Side-chain swaps in a nanobody against a Nocardia WXG100 protein

The starting design was a 125-residue nanobody, modelled with all three CDR loops against helices of a Nocardia protein from the WXG100 family of type VII secretion targets. All structures and outcomes here came from computer prediction, not experiment.

Target: MSTADDLRQELHALSLERSRLRQIDVVLTDMLDAASAVQRSKGYVNDAAEREKLRHWDEVHASVWNEQWAASDRERDTFDRYFVESTAEARRRIASQSREVREISARVERSR

Starting nanobody: QVQLVESGGGVVQTGDSLMLSCTVSGHVFGFYPMGWFRQTPRKQREFVAAIRPFSGATIYGNSVKGRFTVSRDNAKNMVYLRMNSLKPEDTAVYFCAVIGPPFAPYLRESNVAYWGQGTQVTVSS

Folding the sequences together gives this model.
């Protein structure tokens, strides 16, 4: 398996993780929007249990967002490395093919 | 009606620290993420930092992570941005922002409900 193939596999894994985090984000967003809207209509949160529930799920949602941000950075970095490696592999392939064409041409000339 | 007033901008040297403040009026403080964006000429406003309403959890743009700290003081209805290890590329107009909807992606300027007037930060080499 080439280095570019390894990086492509990592990119696929990062894409799956991004999708998983997005699904969790959607659920948490809907829940927090609904709960926050109720408290906003009152103008404040004065129930300690409800305040702690909002704090907790807001913290969990923030953690999911931080993971999404970190995953995006990793995906960008992995793609940049993939681009470098895949370009280098293509250049090596072209060089090898050019050498092979020259060798075939020389062999043909000798056999007349 | 929501008003945001920034202060604390100025001219500083590379490596200096600076703290920006934002006073927030109205009923939004405490229920919405508060954030900072910055703008240089000819560019869209860049996300800098945000702080969440209930947990106080923070998030930072990659270019400022580790150097800048956002915080809030609920008693004073204030949001702060402490900027350390300033570089010339941090030169910009800094805007305080109320992000809405409260839990939408707040890294995009299109999700900002209210903007401050902005304060200039200039970092000399």
């Amino acid at each position: 398996m080439s280095t570019a193939d390894d990086l492509r596999q990592e990119l696929h894994a990062l894409s799956l993780e991004r999708s998983r985090l997005r699904q969790i984000d959607v659920v948490l967003t809907d829940m927090l929007d609904a709960a926050s809207a109720v408290q906003r209509s009152k103008g404040y949160v004065n129930d300690a249990a409800e305040r702690e529930k909002l704090r907790h799920w807001d913290e969990v949602h923030a953690s999911v967002w931080n993971e999404q941000w970190a995953a995006s950075d990793r995906e960008r970095d992995t793609f940049d490395r993939y681009f470098v490696e895949s370009t280098a592999e293509a250049r090596r392939r072209i060089a090898s093919q050019s050498r092979e064409v020259r060798e075939i041409s020389a062999r043909v000339e000798r056999s007349r | 009606q929501v008003q945001l007033v920034e202060s604390g901008g100025g001219v500083v040297q590379t490596g200096d620290s600076l703290m920006l403040s934002c006073t927030v009026s109205g009923h939004v403080f405490g229920f919405y993420p508060m954030g900072w964006f910055r703008q240089t000429p000819r560019k869209q406003r860049e996300f800098v930092a945000a702080i969440r309403p209930f947990s106080g959890a923070t998030i930072y743009g990659n270019s400022v992570k580790g150097r800048f700290t956002v915080s809030r003081d609920n008693a004073k209805n204030m949001v702060y941005l402490r900027m350390n290890s300033l570089k010339p590329e941090d030169t910009a107009v800094y805007f305080c922002a109320v992000i809405g909807p409260p839990f939408a992606p707040y890294l995009r300027e299109s999700n900002v409900a209210y903007w401050g007037q902005g304060t200039q930060v200039t970092v000399s080499s």

Numbering runs sequentially along each chain. CDR1 lay near the target's Arg40, CDR2 gathered around its Asp58, and CDR3 reached from its Leu32 to Trp65. Every swap was in the nanobody, and each candidate was built on the best so far, called the working design.

The first candidate combined Ile59→Phe in CDR2 with Pro102→Gly and Phe103→Lys in CDR3. Ile59 had rested on target Trp69, Pro102 had grazed Arg40, and Phe103 had covered Leu32, Asp33, Ser36 and His61. Relative to the start, this made a better predicted binder, which became the working design. Phe59 settled on target Ala62 and Trp65, Gly102's backbone hydrogen-bonded to Thr29, and Lys103 made little contact. The new ring and a more flexible loop may both have helped.

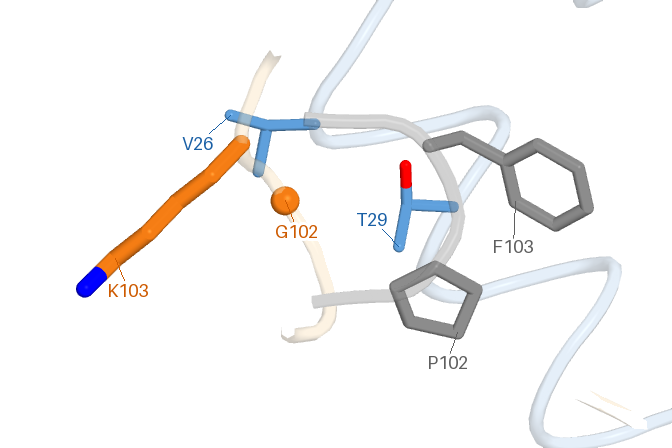
Phe103→Lys and Pro102→Gly near target Val26 and Thr29, with the old binder overlaid on the new pose (old side chains gray, new orange, target blue). In every panel, a dashed line is a polar contact in that particular model; a bond that most other predictions lack is treated as absent in the text.

Next came Arg52→Phe, Phe54→Tyr and Ser55→Lys in CDR2. All three originals gripped target Asp58: Arg52 by a salt bridge, Phe54 by a backbone hydrogen bond, and Ser55 by hydrogen bonds. The swaps seemed to diminish predicted affinity sharply. No reliable pose emerged, plausibly because the polar network around Asp58 was broken.

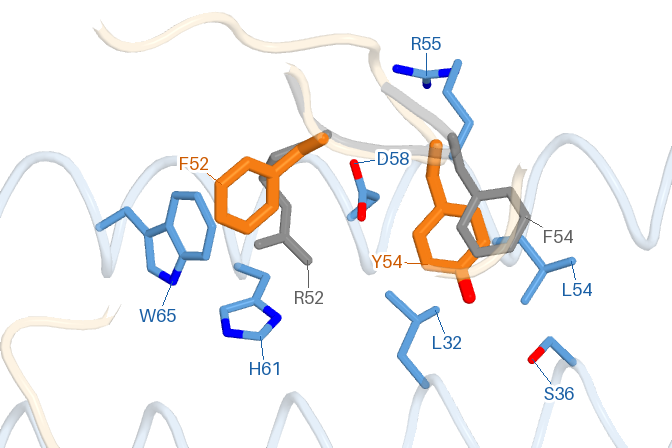
Phe54→Tyr and Arg52→Phe overlaid on the earlier pose, near target Leu54, Asp58 and His61.

Pro105→Asp replaced a CDR3 proline lying against target Trp65. The prediction suggested much poorer binding, and the nanobody could not be placed with confidence. With the rest of this loop unchanged, a carboxylate was probably a poor substitute for a rigid ring beside tryptophan.

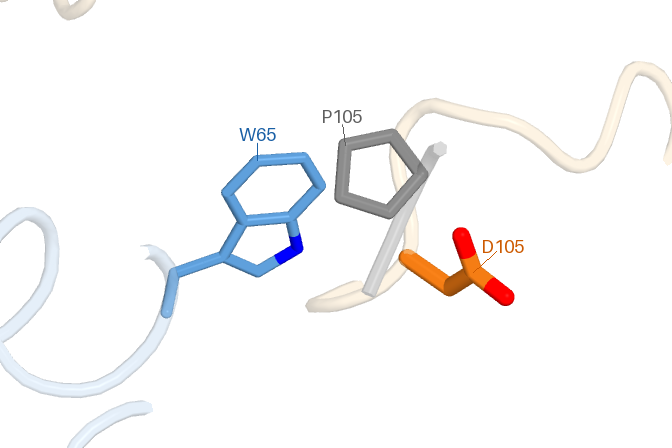
Pro105→Asp beside target Trp65.

Another candidate carried Phe59→Tyr, Gly102→Asn and Tyr106→Phe. Phe59 had touched target Ala62 and Trp65, Gly102 had bonded to Thr29, and Tyr106 had packed on Trp65 and Trp69 while hydrogen-bonding to their backbone. The modelled complex appeared less stable than the working design's. Tyr59 gained hydrogen bonds to target Ala62 and Asn66, but Asn102 and Phe106 only packed, so the lost bonds may have outweighed the new ones.

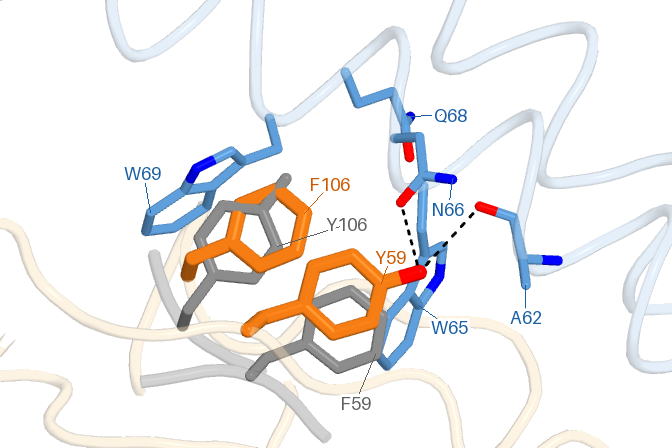
Tyr106→Phe and Phe59→Tyr near target Ala62, Trp65, Asn66 and Trp69.

Phe31→Ile changed a CDR1 ring that lay on target Ser36 and Arg40. The working design was predicted to remain the better binder. Ile31 kept only Arg40, suggesting that a smaller, branched side chain covered this surface less well.

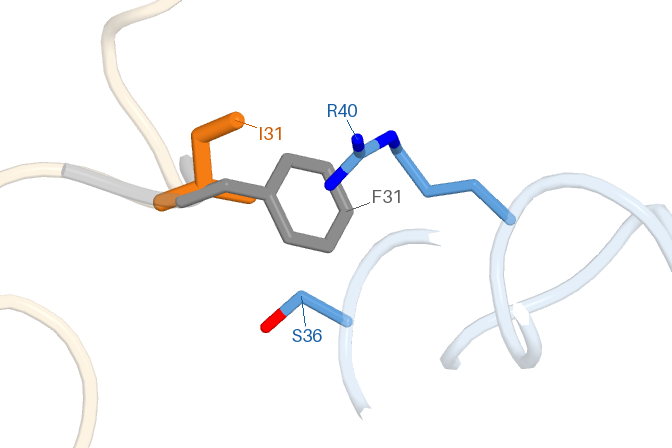
Phe31→Ile beside target Ser36 and Arg40.

Ser55→Tyr altered the CDR2 serine that hydrogen-bonded to target Asp58 and touched Glu59. This made a far poorer predicted binder, with no dependable pose. A bulky ring likely could not fit where the short hydroxyl had reached Asp58.

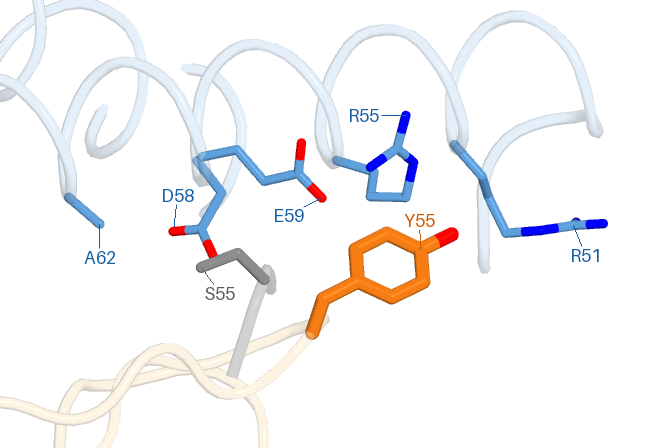
Ser55→Tyr near target Arg55, Asp58 and Glu59.

Val28→Thr was then tried with Pro105→Asp and Tyr106→Gly. Val28, in CDR1, had no steady contact, while Pro105 and Tyr106 both leaned on target Trp65. The trio seemed to enhance predicted affinity and was carried forward. Asp105 now met target Arg22, and the backbones of Asp105 and Gly106 hydrogen-bonded to Asp25. In CDR1, Phe31 left target Arg40 for Ala35 and Leu54. Since Asp105 alone had fared badly, glycine perhaps let the loop turn toward a more welcoming site, though Thr28's share was not isolated.

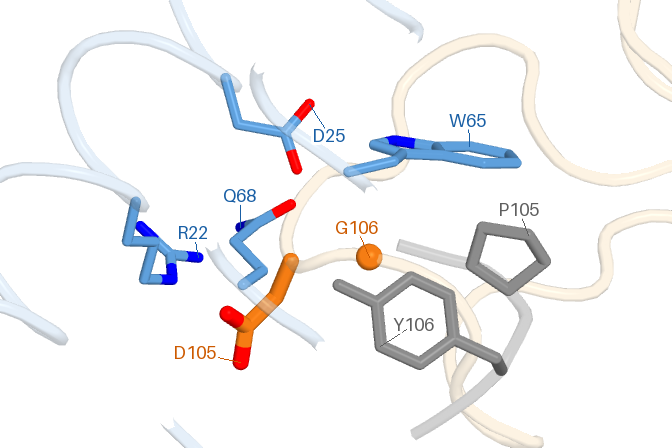
Tyr106→Gly and Pro105→Asp near target Arg22, Asp25 and Trp65, with the old binder overlaid on the new pose.

The following candidate had Phe31→Ser, Phe59→Tyr and Ala104→Asp. Phe31 had sat among target Ala35, Ser36, Gln39, Val45 and Leu54, Phe59 on Ala62 and Trp65, and CDR3's Ala104 on Asp25 and Val26. The modelling pointed to poorer binding. The pose shifted: Ser31 bonded to target Asp33, Tyr59 kept only Trp65, and Asp104 formed salt bridges with Arg18 and Arg22. Those charge pairs apparently did not repay the lost packing.

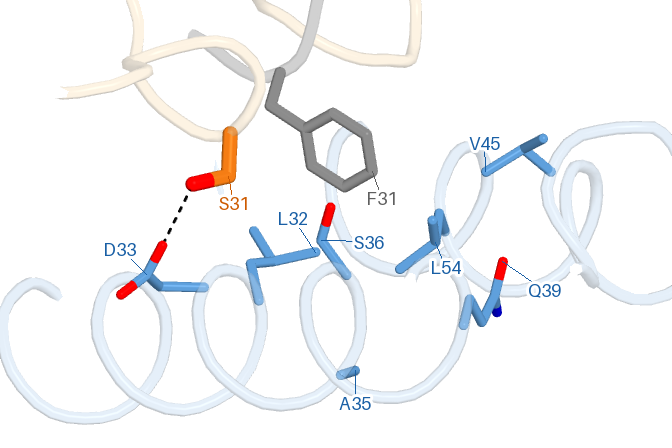
Phe31→Ser near target Asp33, Ala35, Gln39 and Leu54.

Tyr32→Phe came with Phe59→Leu and Ala104→Leu. Tyr32, in CDR1, had hydrogen-bonded to target Asp33 and Ser36, while Phe59 and Ala104 held the contacts just described. The modelled complex appeared far less stable. Phe32 moved to target Arg40, Leu59 slid toward Asn66 and Trp69, and Leu104 ended up on Trp65. Losing the hydroxyl and enlarging position 104 could each have unseated the loops.

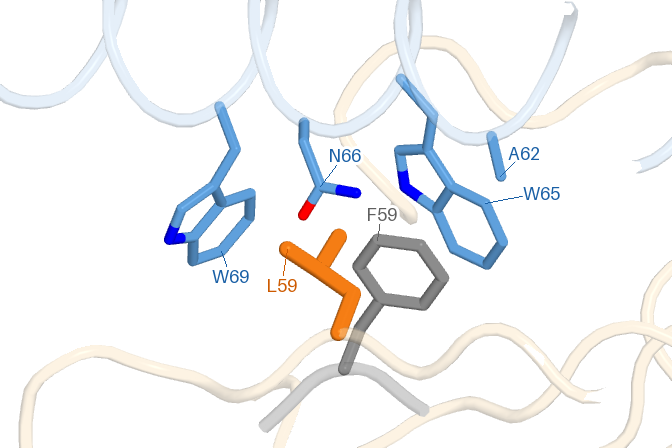
Phe59→Leu near target Ala62, Trp65, Asn66 and Trp69.

Asn111→Ser changed a CDR3 residue with no steady hold on the target. It was predicted to outperform the working design, and so replaced it. Ser111 made no steady contact either, leaving the gain unexplained by contacts.

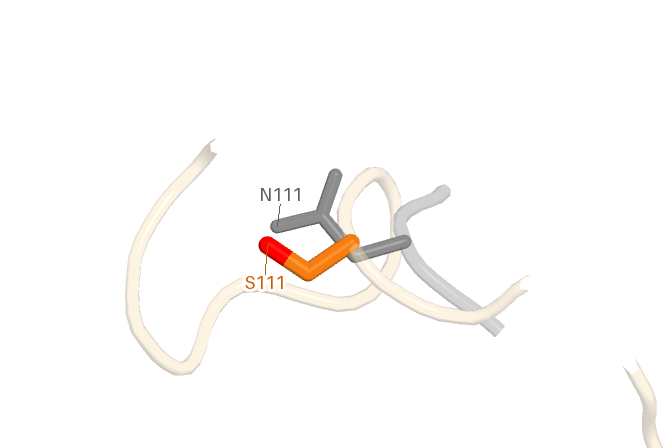
Asn111→Ser, with no target residue close enough to draw.

Pro101→Ala, Gly102→Leu and Ala104→Pro all fell in CDR3. Pro101 had brushed target Asp33, Gly102's backbone had bonded to it, and Ala104 had nestled against Asp25, Val26 and Thr29. Together they made a much poorer predicted binder. Ala101 only skimmed target Thr29, Leu102 lost steady contact, and Pro104 moved to Arg22. The added bulk and altered backbone freedom probably distorted a close-fitting turn.

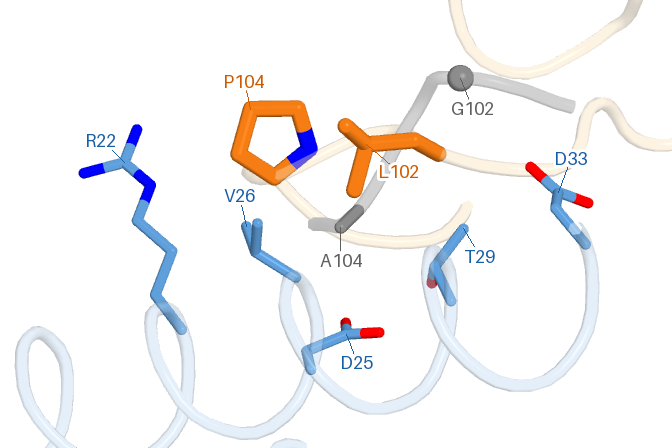
Ala104→Pro and Gly102→Leu near target Arg22, Asp25, Thr29 and Asp33.

Then came Arg52→Leu, Phe59→Tyr and Asp105→Gly. Arg52 had paired with target Asp58 and hydrogen-bonded to His61, Phe59 had covered Ala62, Trp65 and Asn66, and Asp105 had formed a salt bridge with Arg22. The set seemed to cut predicted affinity steeply. No trustworthy pose was found, consistent with removing both charge pairs at once.

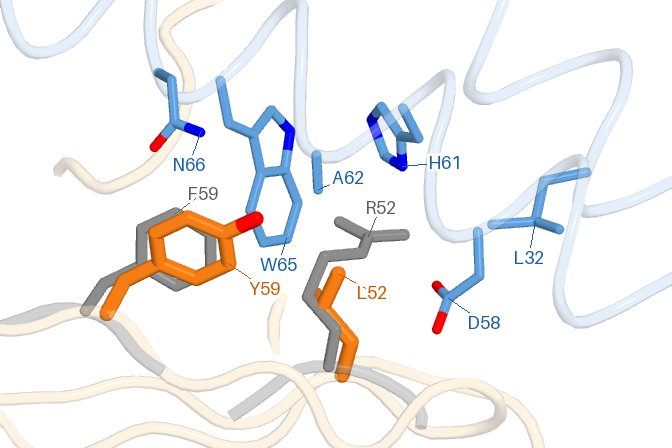
Arg52→Leu and Phe59→Tyr near target Asp58, His61 and Trp65.

Phe59→Ile restored the starting residue in place of the ring on target Ala62, Trp65 and Asn66. The calculation suggested poorer binding. Ile59 touched the same residues, but the nanobody's Phe31 slipped from target Ala35 and Leu54 toward Arg40. The flat ring may therefore have helped set the angle of the whole nanobody.

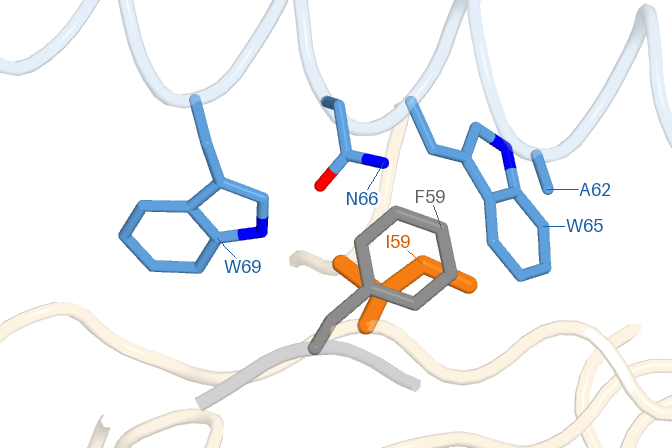
Phe59→Ile near target Ala62, Trp65 and Asn66.

Phe31→Leu was combined with Ala57→Val and Leu107→Ala. Phe31 had filled the patch between target Leu32 and Leu54, CDR2's Ala57 had just reached Ala62, and CDR3's Leu107 had spanned Trp65 and Trp69. The modelled complex appeared much less stable. Val57 packed on target Ala62, but Leu31 merely grazed Gln39 and Ala107 kept only Trp69. Thinner hydrophobic cover at both sites was the likely cost.

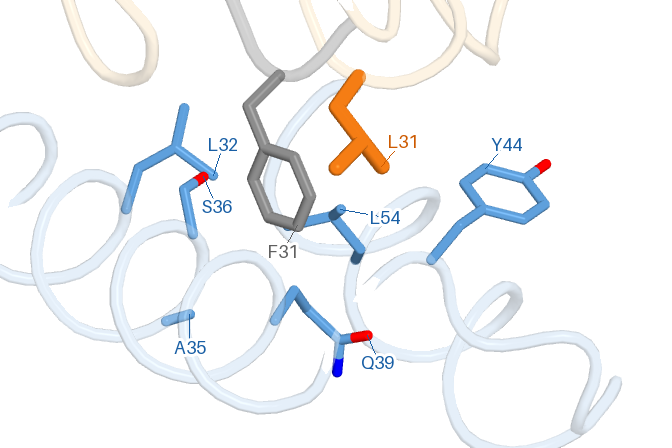
Phe31→Leu near target Leu32, Ala35, Gln39 and Leu54.

Another set joined Arg52→Pro, Asp105→Asn and Leu107→Glu, replacing the partners of target Asp58, Arg22 and the tryptophan pair, respectively. The working design was predicted to stay far ahead. The variant had no convincing pose, perhaps because it gave up both salt bridges and put a charge on an aromatic surface.

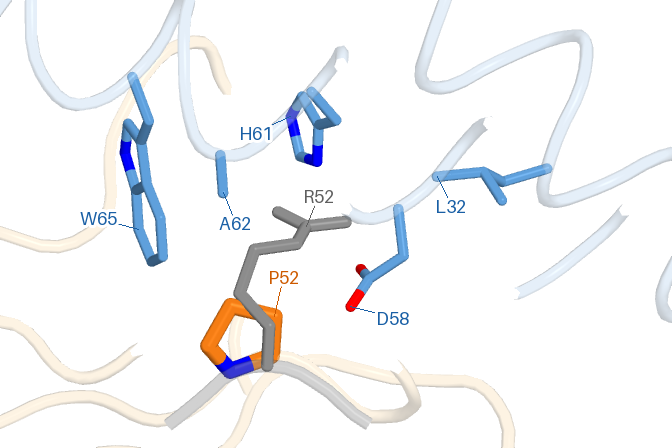
Arg52→Pro near target Asp58, His61 and Trp65.

Phe31→Leu also appeared with Phe54→Lys and Asp105→Phe. Phe31 had occupied its patch by target Ala35, Phe54 had lain on Leu54, Arg55 and Asp58, and Asp105 had paired with Arg22. This made a far poorer predicted binder, whose placement was uncertain. Losing both rings and a salt bridge could explain it, as could a lysine near target Arg55.

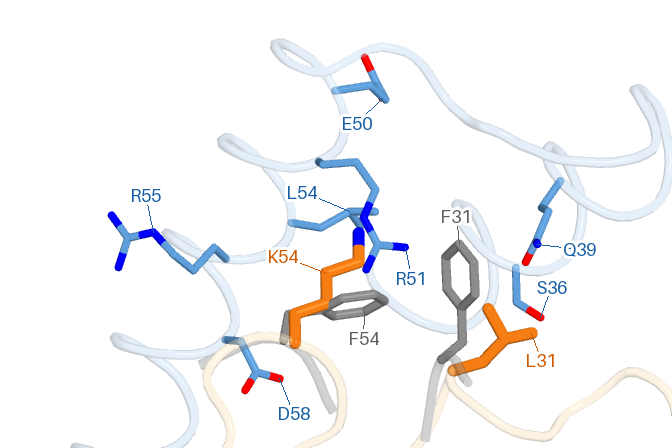
Phe31→Leu and Phe54→Lys overlaid on the earlier pose, near target Gln39, Leu54 and Arg55.

The best design overall carried Val28→Thr, Ile59→Phe, Pro102→Gly, Phe103→Lys, Pro105→Asp, Tyr106→Gly and Asn111→Ser. It was predicted to bind far better than the start, with a confidently modelled interface.

Final nanobody: QVQLVESGGGVVQTGDSLMLSCTVSGHTFGFYPMGWFRQTPRKQREFVAAIRPFSGATFYGNSVKGRFTVSRDNAKNMVYLRMNSLKPEDTAVYFCAVIGPGKADGLRESSVAYWGQGTQVTVSS

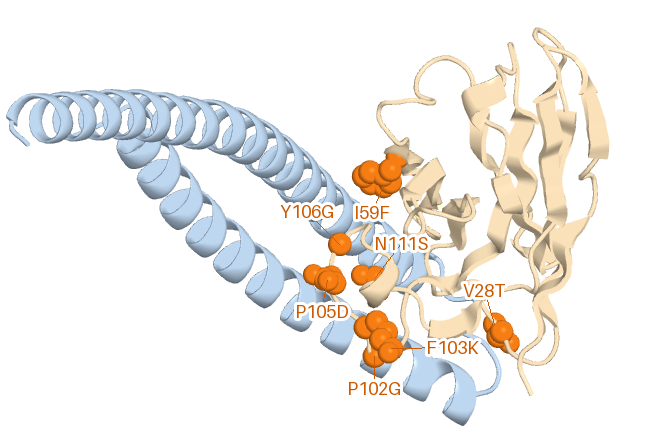
The whole final complex, target pale blue and nanobody pale orange, with side chains that differ from the start as orange spheres.

For this target, the predictions favored a polar clamp on its Asp58, made by the nanobody's Arg52 and small Ser55, with Phe54 alongside. They favored nanobody Phe31 on the target's Ala35 and Leu54 patch, Tyr32 bonding to target Asp33 and Ser36, and Phe59 and Leu107 against target Trp65. In CDR3 they favored small residues at 102, 104 and 106, letting the loop hug the target helix from Asp25 to Asp33 while the nanobody's Asp105 met target Arg22. Ser111 was also preferred, for reasons unknown.

Single swaps argued against isoleucine at 31 or 59, a bulky ring at 55, and Asp105 in a loop still carrying Tyr106. Replacing Arg52, shrinking Leu107 or enlarging Ala104 also looked unwise in the predictions, although that evidence came only from combined swaps.